Client: My target is a YtkA-like domain-containing protein from Gemmatimonadota, possibly just one domain of it.

Target: MNPHGRMATLLLLSTLFAGGCRGEMETGDPGLILDLAISPTPPAVGQARLIISLEDSAGAPVDGAEILVEGNMSHAGMAPVVDTALAEGPGRYGIADFRFTMAGDWVLTLRATLPDGRWVQAGKATNVVGDMGGGR

Starting nanobody: DVQLQASGGGSVQAGGSLRLSCVASQNLTEDTRIGWYRQVPGSQRERVALISSLKIYYAGSVEGRFTISRDNAKNSIYLQMNNLKPEDSAVYYCRAKKYDTYWGQGTQVTVSS

Predicted structure:
């Protein structure tokens, strides 16, 4: 039924989940702009809040996206941390309890997908400090 | 609350350069998204360049020719525009966003062939 074979979008989500740890910076639709804030700064092992915005090229908010966040550490040995953001307002999405499982260097990969099939992806490197080990 | 004052526009021949400046009335911090947008009459405003926490974004039509930068000590945002083309003619607006969005009043760039 799918002559060009890709409208079964569930496999796409599985591919993103597996592929997100490759560090690919393919951006998708250049008219879509993702941004990310992480609280606290720097993040520590444990709970962090992710605040995500999505805008179009005019600077207007873009609603209705499914946004997956995949966190990978720079060294091997752990499965990626994956979570889905919830809508929090016009063009704003959030993850209240994204969990960093170890201290060290992480890459967060965000992928936003709209119902019409447009998508955008971006990544952010961050250092995660030890719980109470770094002080302030 | 934040006022942004843009300057540096003007008329230039194709192939020329201009540097736009935008001064904010309050401190710009690293988590303040800053950018330049442009608008041609009758068209929707479009992103030219943006510095966000994730990366620096450029419109494809200006990549390699324009460079966005910031100087937080001077509360200033810059757009260096090289190798200007007639299709770059527009009103250019600076923008700063943290929680709220603030726009400058715009500065006209006119590139003659």
């Amino acid at each position: 039924m799918n002559p060009h074979g890709r409208m079964a979008t569930l496999l796409l989500l599985s591919t993103l989940f597996a592929g997100g740890c490759r560090g690919e910076m393919e951006t998708g639709d250049p008219g879509l702009i993702l941004d990310l804030a992480i609280s606290p700064t720097p993040p520590a092992v444990g709970q962090a809040r992710l605040i995500i915005s999505l805008e179009d090229s005019a600077g207007a908010p873009v609603d209705g996206a499914e946004i997956l966040v995949e966190g990978n550490m720079s060294h091997a040995g752990m499965a990626p941390v994956v979570d889905t953001a919830l809508a929090e307002g016009p063009g704003r999405y959030g993850i209240a309890d994204f969990r960093f499982t170890m201290a060290g260097d992480w890459v967060l990969t965000l992928r936003a997908t709209l119902p019409d099939g447009r998508w955008v992806q971006a990544g952010k490197a961050t250092n995660v400090v030890g719980d109470m080990g770094g002080g302030r | 609350d934040v006022q942004l004052q843009a300057s540096g526009g003007g008329s230039v021949q194709a192939g020329g350069s201009l540097r736009l400046s935008c001064v904010a009335s309050q401190n710009l911090t690293e988590d303040t998204r800053i950018g330049w947008y442009r608008q041609v009459p009758g068209s929707q405003r479009e992103r030219v360049a943006l510095i966000s926490s994730l990366k620096i974004y450029y419109a494809g039509s200006v990549e390699g020719r324009f460079t966005i930068s910031r100087d937080n000590a001077k509360n200033s945002i810059y757009l260096q525009m090289n190798n200007l083309k007639p299709e770059d003619s527009a009103v250019y607006y600076c923008r700063a966003k943290k929680y709220d969005t603030y726009w400058g009043q715009g500065t006209q760039v006119t590139v003659s062939s």

Numbering is sequential along each chain. Where is the site?

Consultant: On several target strands and their adjoining loops. Every structure and outcome here is predicted, not measured.

Client: Does the CDR1 mutation R33→N weaken the interaction?

Consultant: No, it is predicted to tighten. The start has no convincing pose, whereas N33 grazes target D35. This mutant becomes the reference, our best so far.

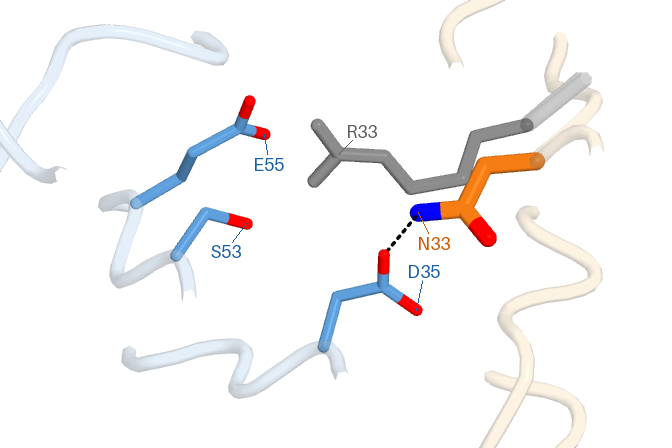
R33→N near target D35, S53 and E55, with the old side chain gray, the new orange and the target blue. Here and below, any dashes link polar atoms that lie close in one sampled model; the description keeps to bonds found in a majority of the models.

Client: Does the nanobody bind better with L54→T in CDR2?

Consultant: Yes, better in the prediction, so we keep it. Leucine only packs against the target; threonine hydrogen-bonds to target D35 and the L34 backbone, suggesting this strand favors polar partners. Binder Y37 and R47 also gain bonds to target E55.

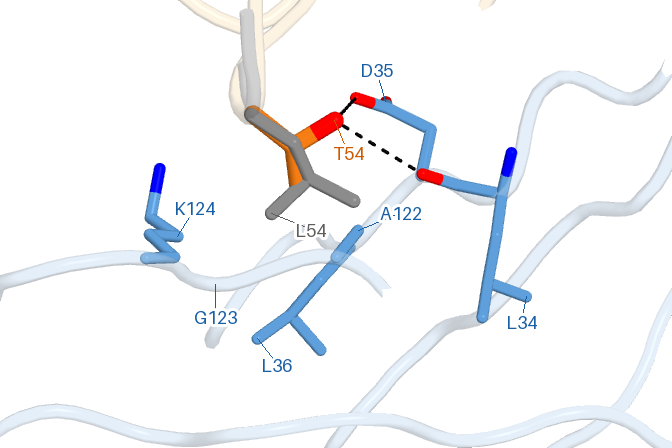
L54→T beside target L34, D35 and A122.

Client: Would S52→I with R95→D be an upgrade?

Consultant: No, a large predicted downgrade, with no reliable pose. Binder S52's hydrogen bond to target D35 and R95's salt bridge to target E55 both go, so either mutation could be responsible.

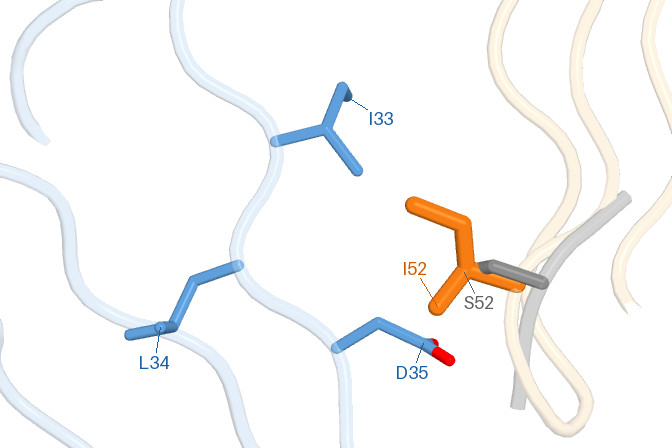
S52→I laid onto the earlier pose, near target I33, L34 and D35.

Client: Would swapping the reference for the R95→Y mutant improve our hit?

Consultant: No, a major computed setback, again without a dependable pose. Tyrosine cannot form the salt bridge to target E55, though its bulky ring could equally be the trouble.

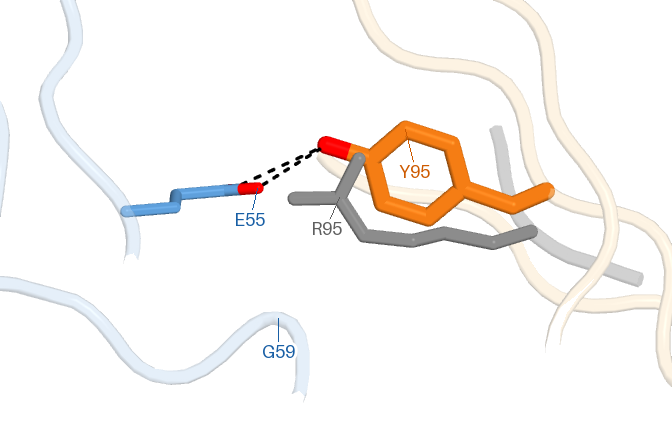
R95→Y near target E55 and G59.

Client: Does S52→Y weaken the interaction?

Consultant: Yes, severely in the model, which finds no settled pose. Serine sits against target D35, probably leaving little room for a ring.

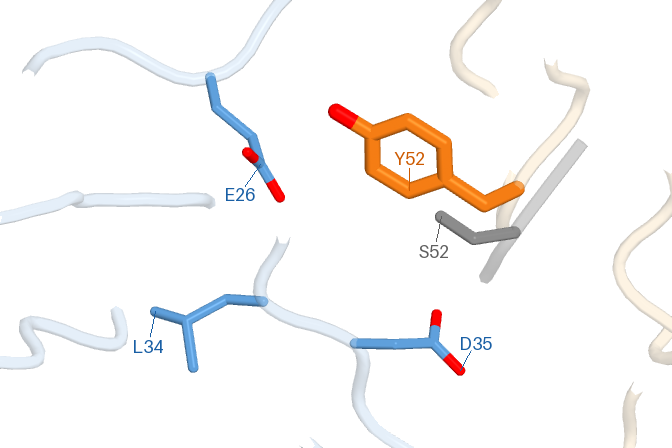
S52→Y with target E26, L34 and D35.

Client: Is binding better with N33→R and S53→D?

Consultant: No, it is predicted to be far worse. They form salt bridges to target D35 and K124 respectively, but the pose shifts. Binder S53's hydrogen bonds to target D35 and the L36 backbone vanish, and the new charge pairs apparently cannot compensate.

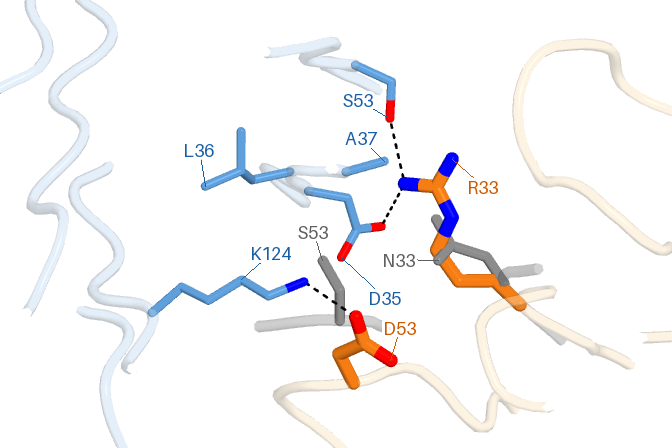
N33→R and S53→D around target D35, L36 and K124.

Client: Suppose we swap in S53→R. An upgrade?

Consultant: No, a predicted downgrade. Arginine keeps the backbone bond to target D35 and packs on A37, but loses serine's other hydrogen bonds and brings positive charge near target K124, probably repelling it.

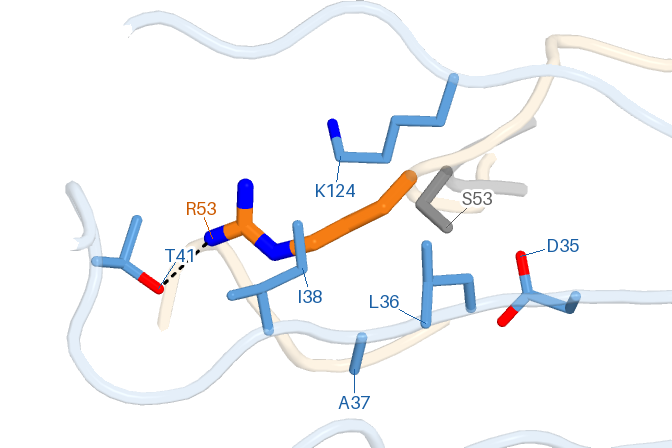
S53→R near target D35, A37 and K124.

Client: Would N33→Y with D100→N improve on the reference?

Consultant: No, expect a large setback. Binder Y33 trades asparagine's hydrogen bond to target D35 for packing and a bond to the L36 backbone. Binder position 100, previously without steady contact, brushes target R92. Binder Y37 and R47 lose their bonds to target E55; neither mutation can be singled out.

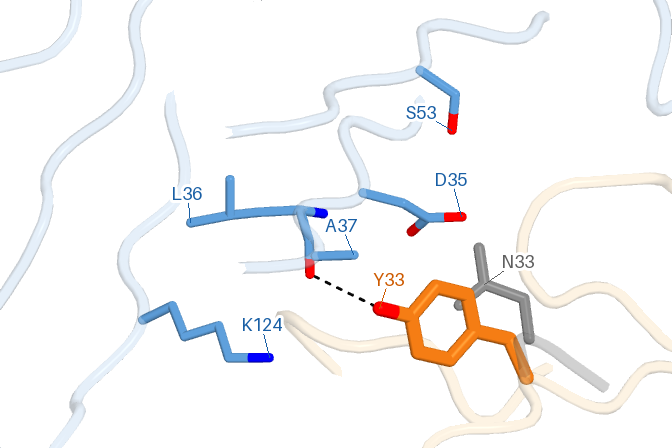
N33→Y beside target D35 and L36.

Client: Do S53→Y and K55→S weaken the interaction?

Consultant: Yes, the model has it weakening. The pose moves: tyrosine rests on target T41 instead of bonding to D35 and L36, while binder position 55 leaves target I33 and just skims K124. Losing either hold could matter.

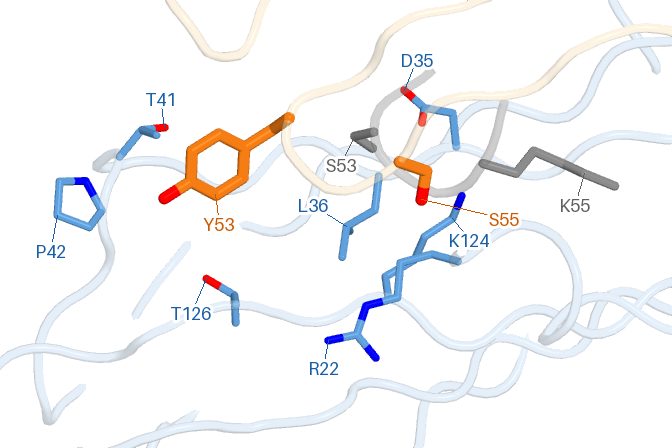
S53→Y and K55→S with target D35, T41 and K124.

Client: Does it bind better with L50→W and S53→D?

Consultant: No, much worse by prediction, and the pose shifts. Leucine packs on target I33, whereas tryptophan hardly reaches D35. Aspartate again exchanges serine's hydrogen bonds for a salt bridge to target K124, so tryptophan may not be at fault.

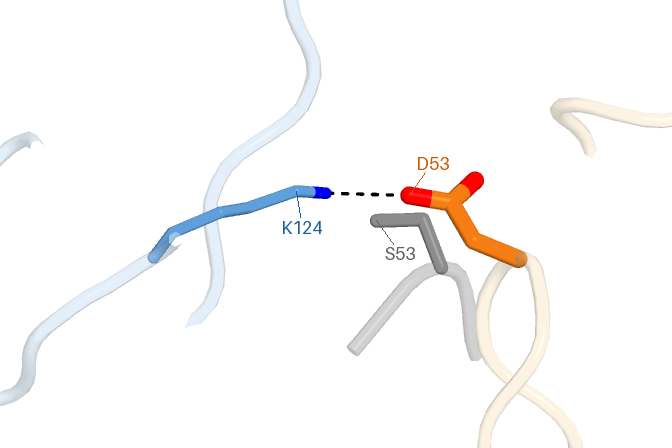
S53→D near target K124, with the old binder laid onto the new pose.

Client: Would Y57→W be an upgrade?

Consultant: No, a computed downgrade. Tyrosine skims target P30 and I33, and tryptophan packs properly on I33, but binder S52 loses its hydrogen bond to target D35. The contacts don't clearly explain the result.

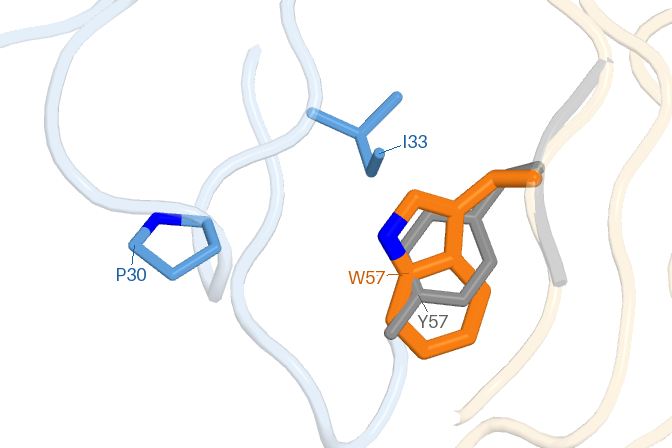
Y57→W beside target P30 and I33.

Client: Would the CDR3 mutant Y99→E improve our hit?

Consultant: No, it's predicted to be a lateral change, so the reference stays. Packing on target I51 and R92 gives way to a backbone hydrogen bond with R92, suggesting the ring is dispensable.

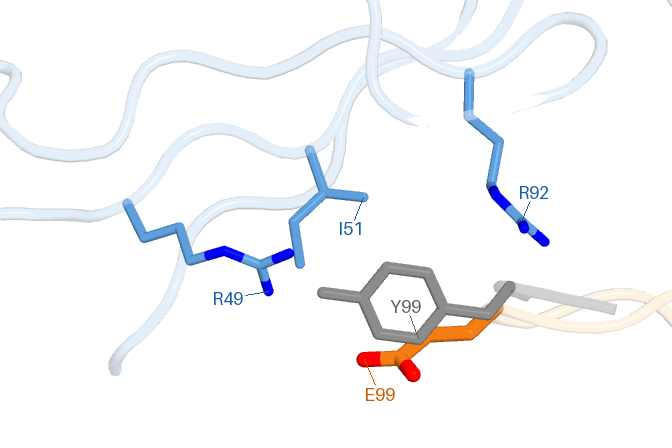
Y99→E near target R49, I51 and R92.

Client: Does S52→G weaken the interaction?

Consultant: No, the modelled interaction tightens, making this the reference. Glycine gives up the hydrogen bond and only grazes target D35, while binder K97 gains a salt bridge to target E55. Space here seems worth more than the bond.

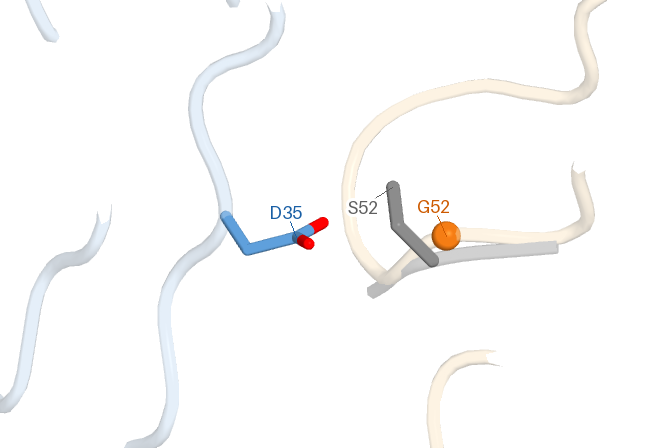
S52→G beside target D35.

Client: Is binding better with N33→H?

Consultant: No, far worse in the prediction, with no trustworthy pose. Asparagine hydrogen-bonds to target D35, and histidine's larger ring probably cannot match that fit.

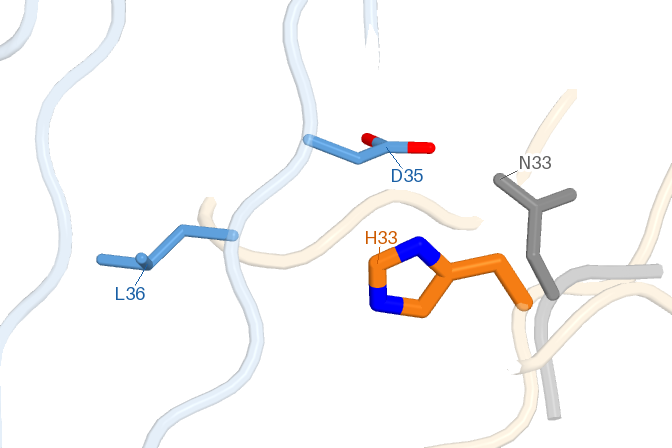
N33→H near target D35 and L36.

Client: Suppose we introduce G52→M and Y99→Q. An upgrade?

Consultant: No, a steep predicted downgrade. Methionine fills glycine's space, packing on target I33 and D35, and binder T54 loses its bond to the target L34 backbone. Glutamine drops tyrosine's packing on target I51 and scarcely meets R92. Earlier mutants make crowding at binder position 52 the likelier cause, though unproven.

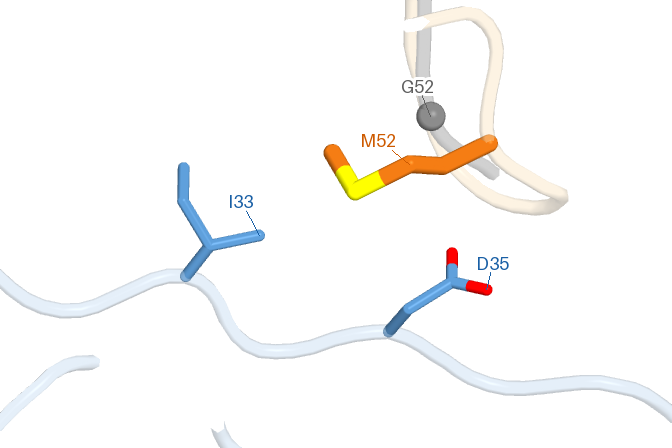
G52→M beside target I33 and D35.

Client: Would S53→P improve on the reference?

Consultant: No, a severe computed setback, leaving no credible pose. Proline lacks both a hydroxyl and a backbone NH, so presumably cannot reproduce serine's bonds to target D35 and L36.

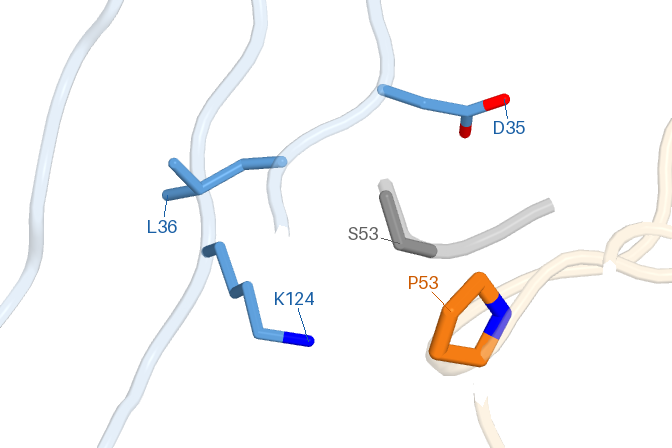
S53→P laid onto the earlier pose, near target D35, L36 and K124.

Client: Do L50→Y and R95→S weaken the interaction?

Consultant: No, it is predicted to tighten, and we keep both. Leucine only skims target E55 in the reference; tyrosine packs on target I33 and D35 and hydrogen-bonds to D35. Serine makes no steady contact, and binder R95, R47 and Y37 all lose their bonds to target E55. Binder K97, however, now forms salt bridges with both acids. The mutations share the credit, but arginine at 95 is evidently not essential here.

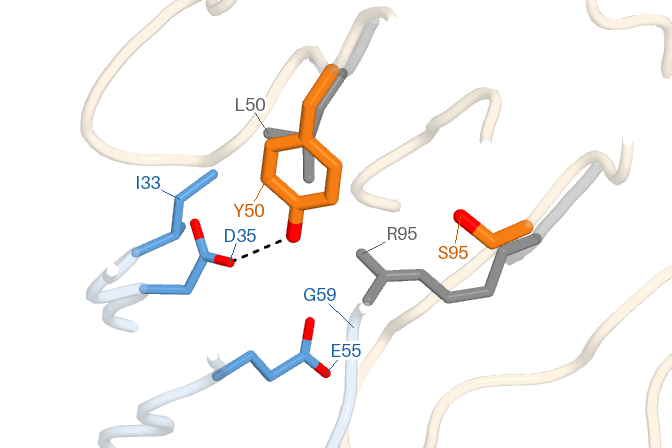
L50→Y and R95→S among target I33, D35, E55 and G59.

Client: Which design is best overall?

Consultant: That mutant, carrying R33→N, L50→Y, S52→G, L54→T and R95→S. It has a confident modelled interface and is predicted to bind far better than the start.

Final sequence: DVQLQASGGGSVQAGGSLRLSCVASQNLTEDTNIGWYRQVPGSQRERVAYIGSTKIYYAGSVEGRFTISRDNAKNSIYLQMNNLKPEDSAVYYCSAKKYDTYWGQGTQVTVSS

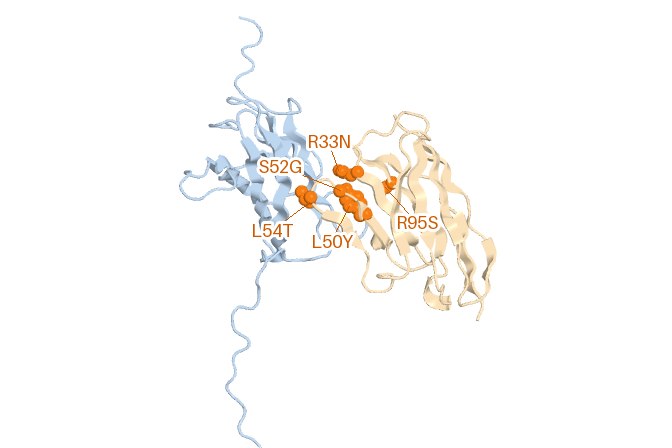
The final complex, with the target pale blue, the binder pale orange and side chains differing from the start as orange spheres.

Client: What does this target want from a binder?

Consultant: The predictions favor polar partners around target D35: hydrogen bonds from binder N33, Y50 and S53, and a salt bridge from K97, which also pairs with target E55. Small hydroxyl side chains suit binder positions 53 and 54, which bond to the target backbone at L36 and L34, and glycine suits 52.

Around that center, binder R47, Y50 and K55 pack on target I33, while framework residues Y37, R45, R47 and W103 hold the target loop from D56 to G59. Binder position 99 looks more tolerant.

The predictions argue against bulk at binder position 52, larger residues at 33, replacing serine at 53, tryptophan at 57, and tyrosine alone at 95. Added packing or salt bridges tend not to pay when they displace the hydrogen bonds along the target strand from L34 to L36.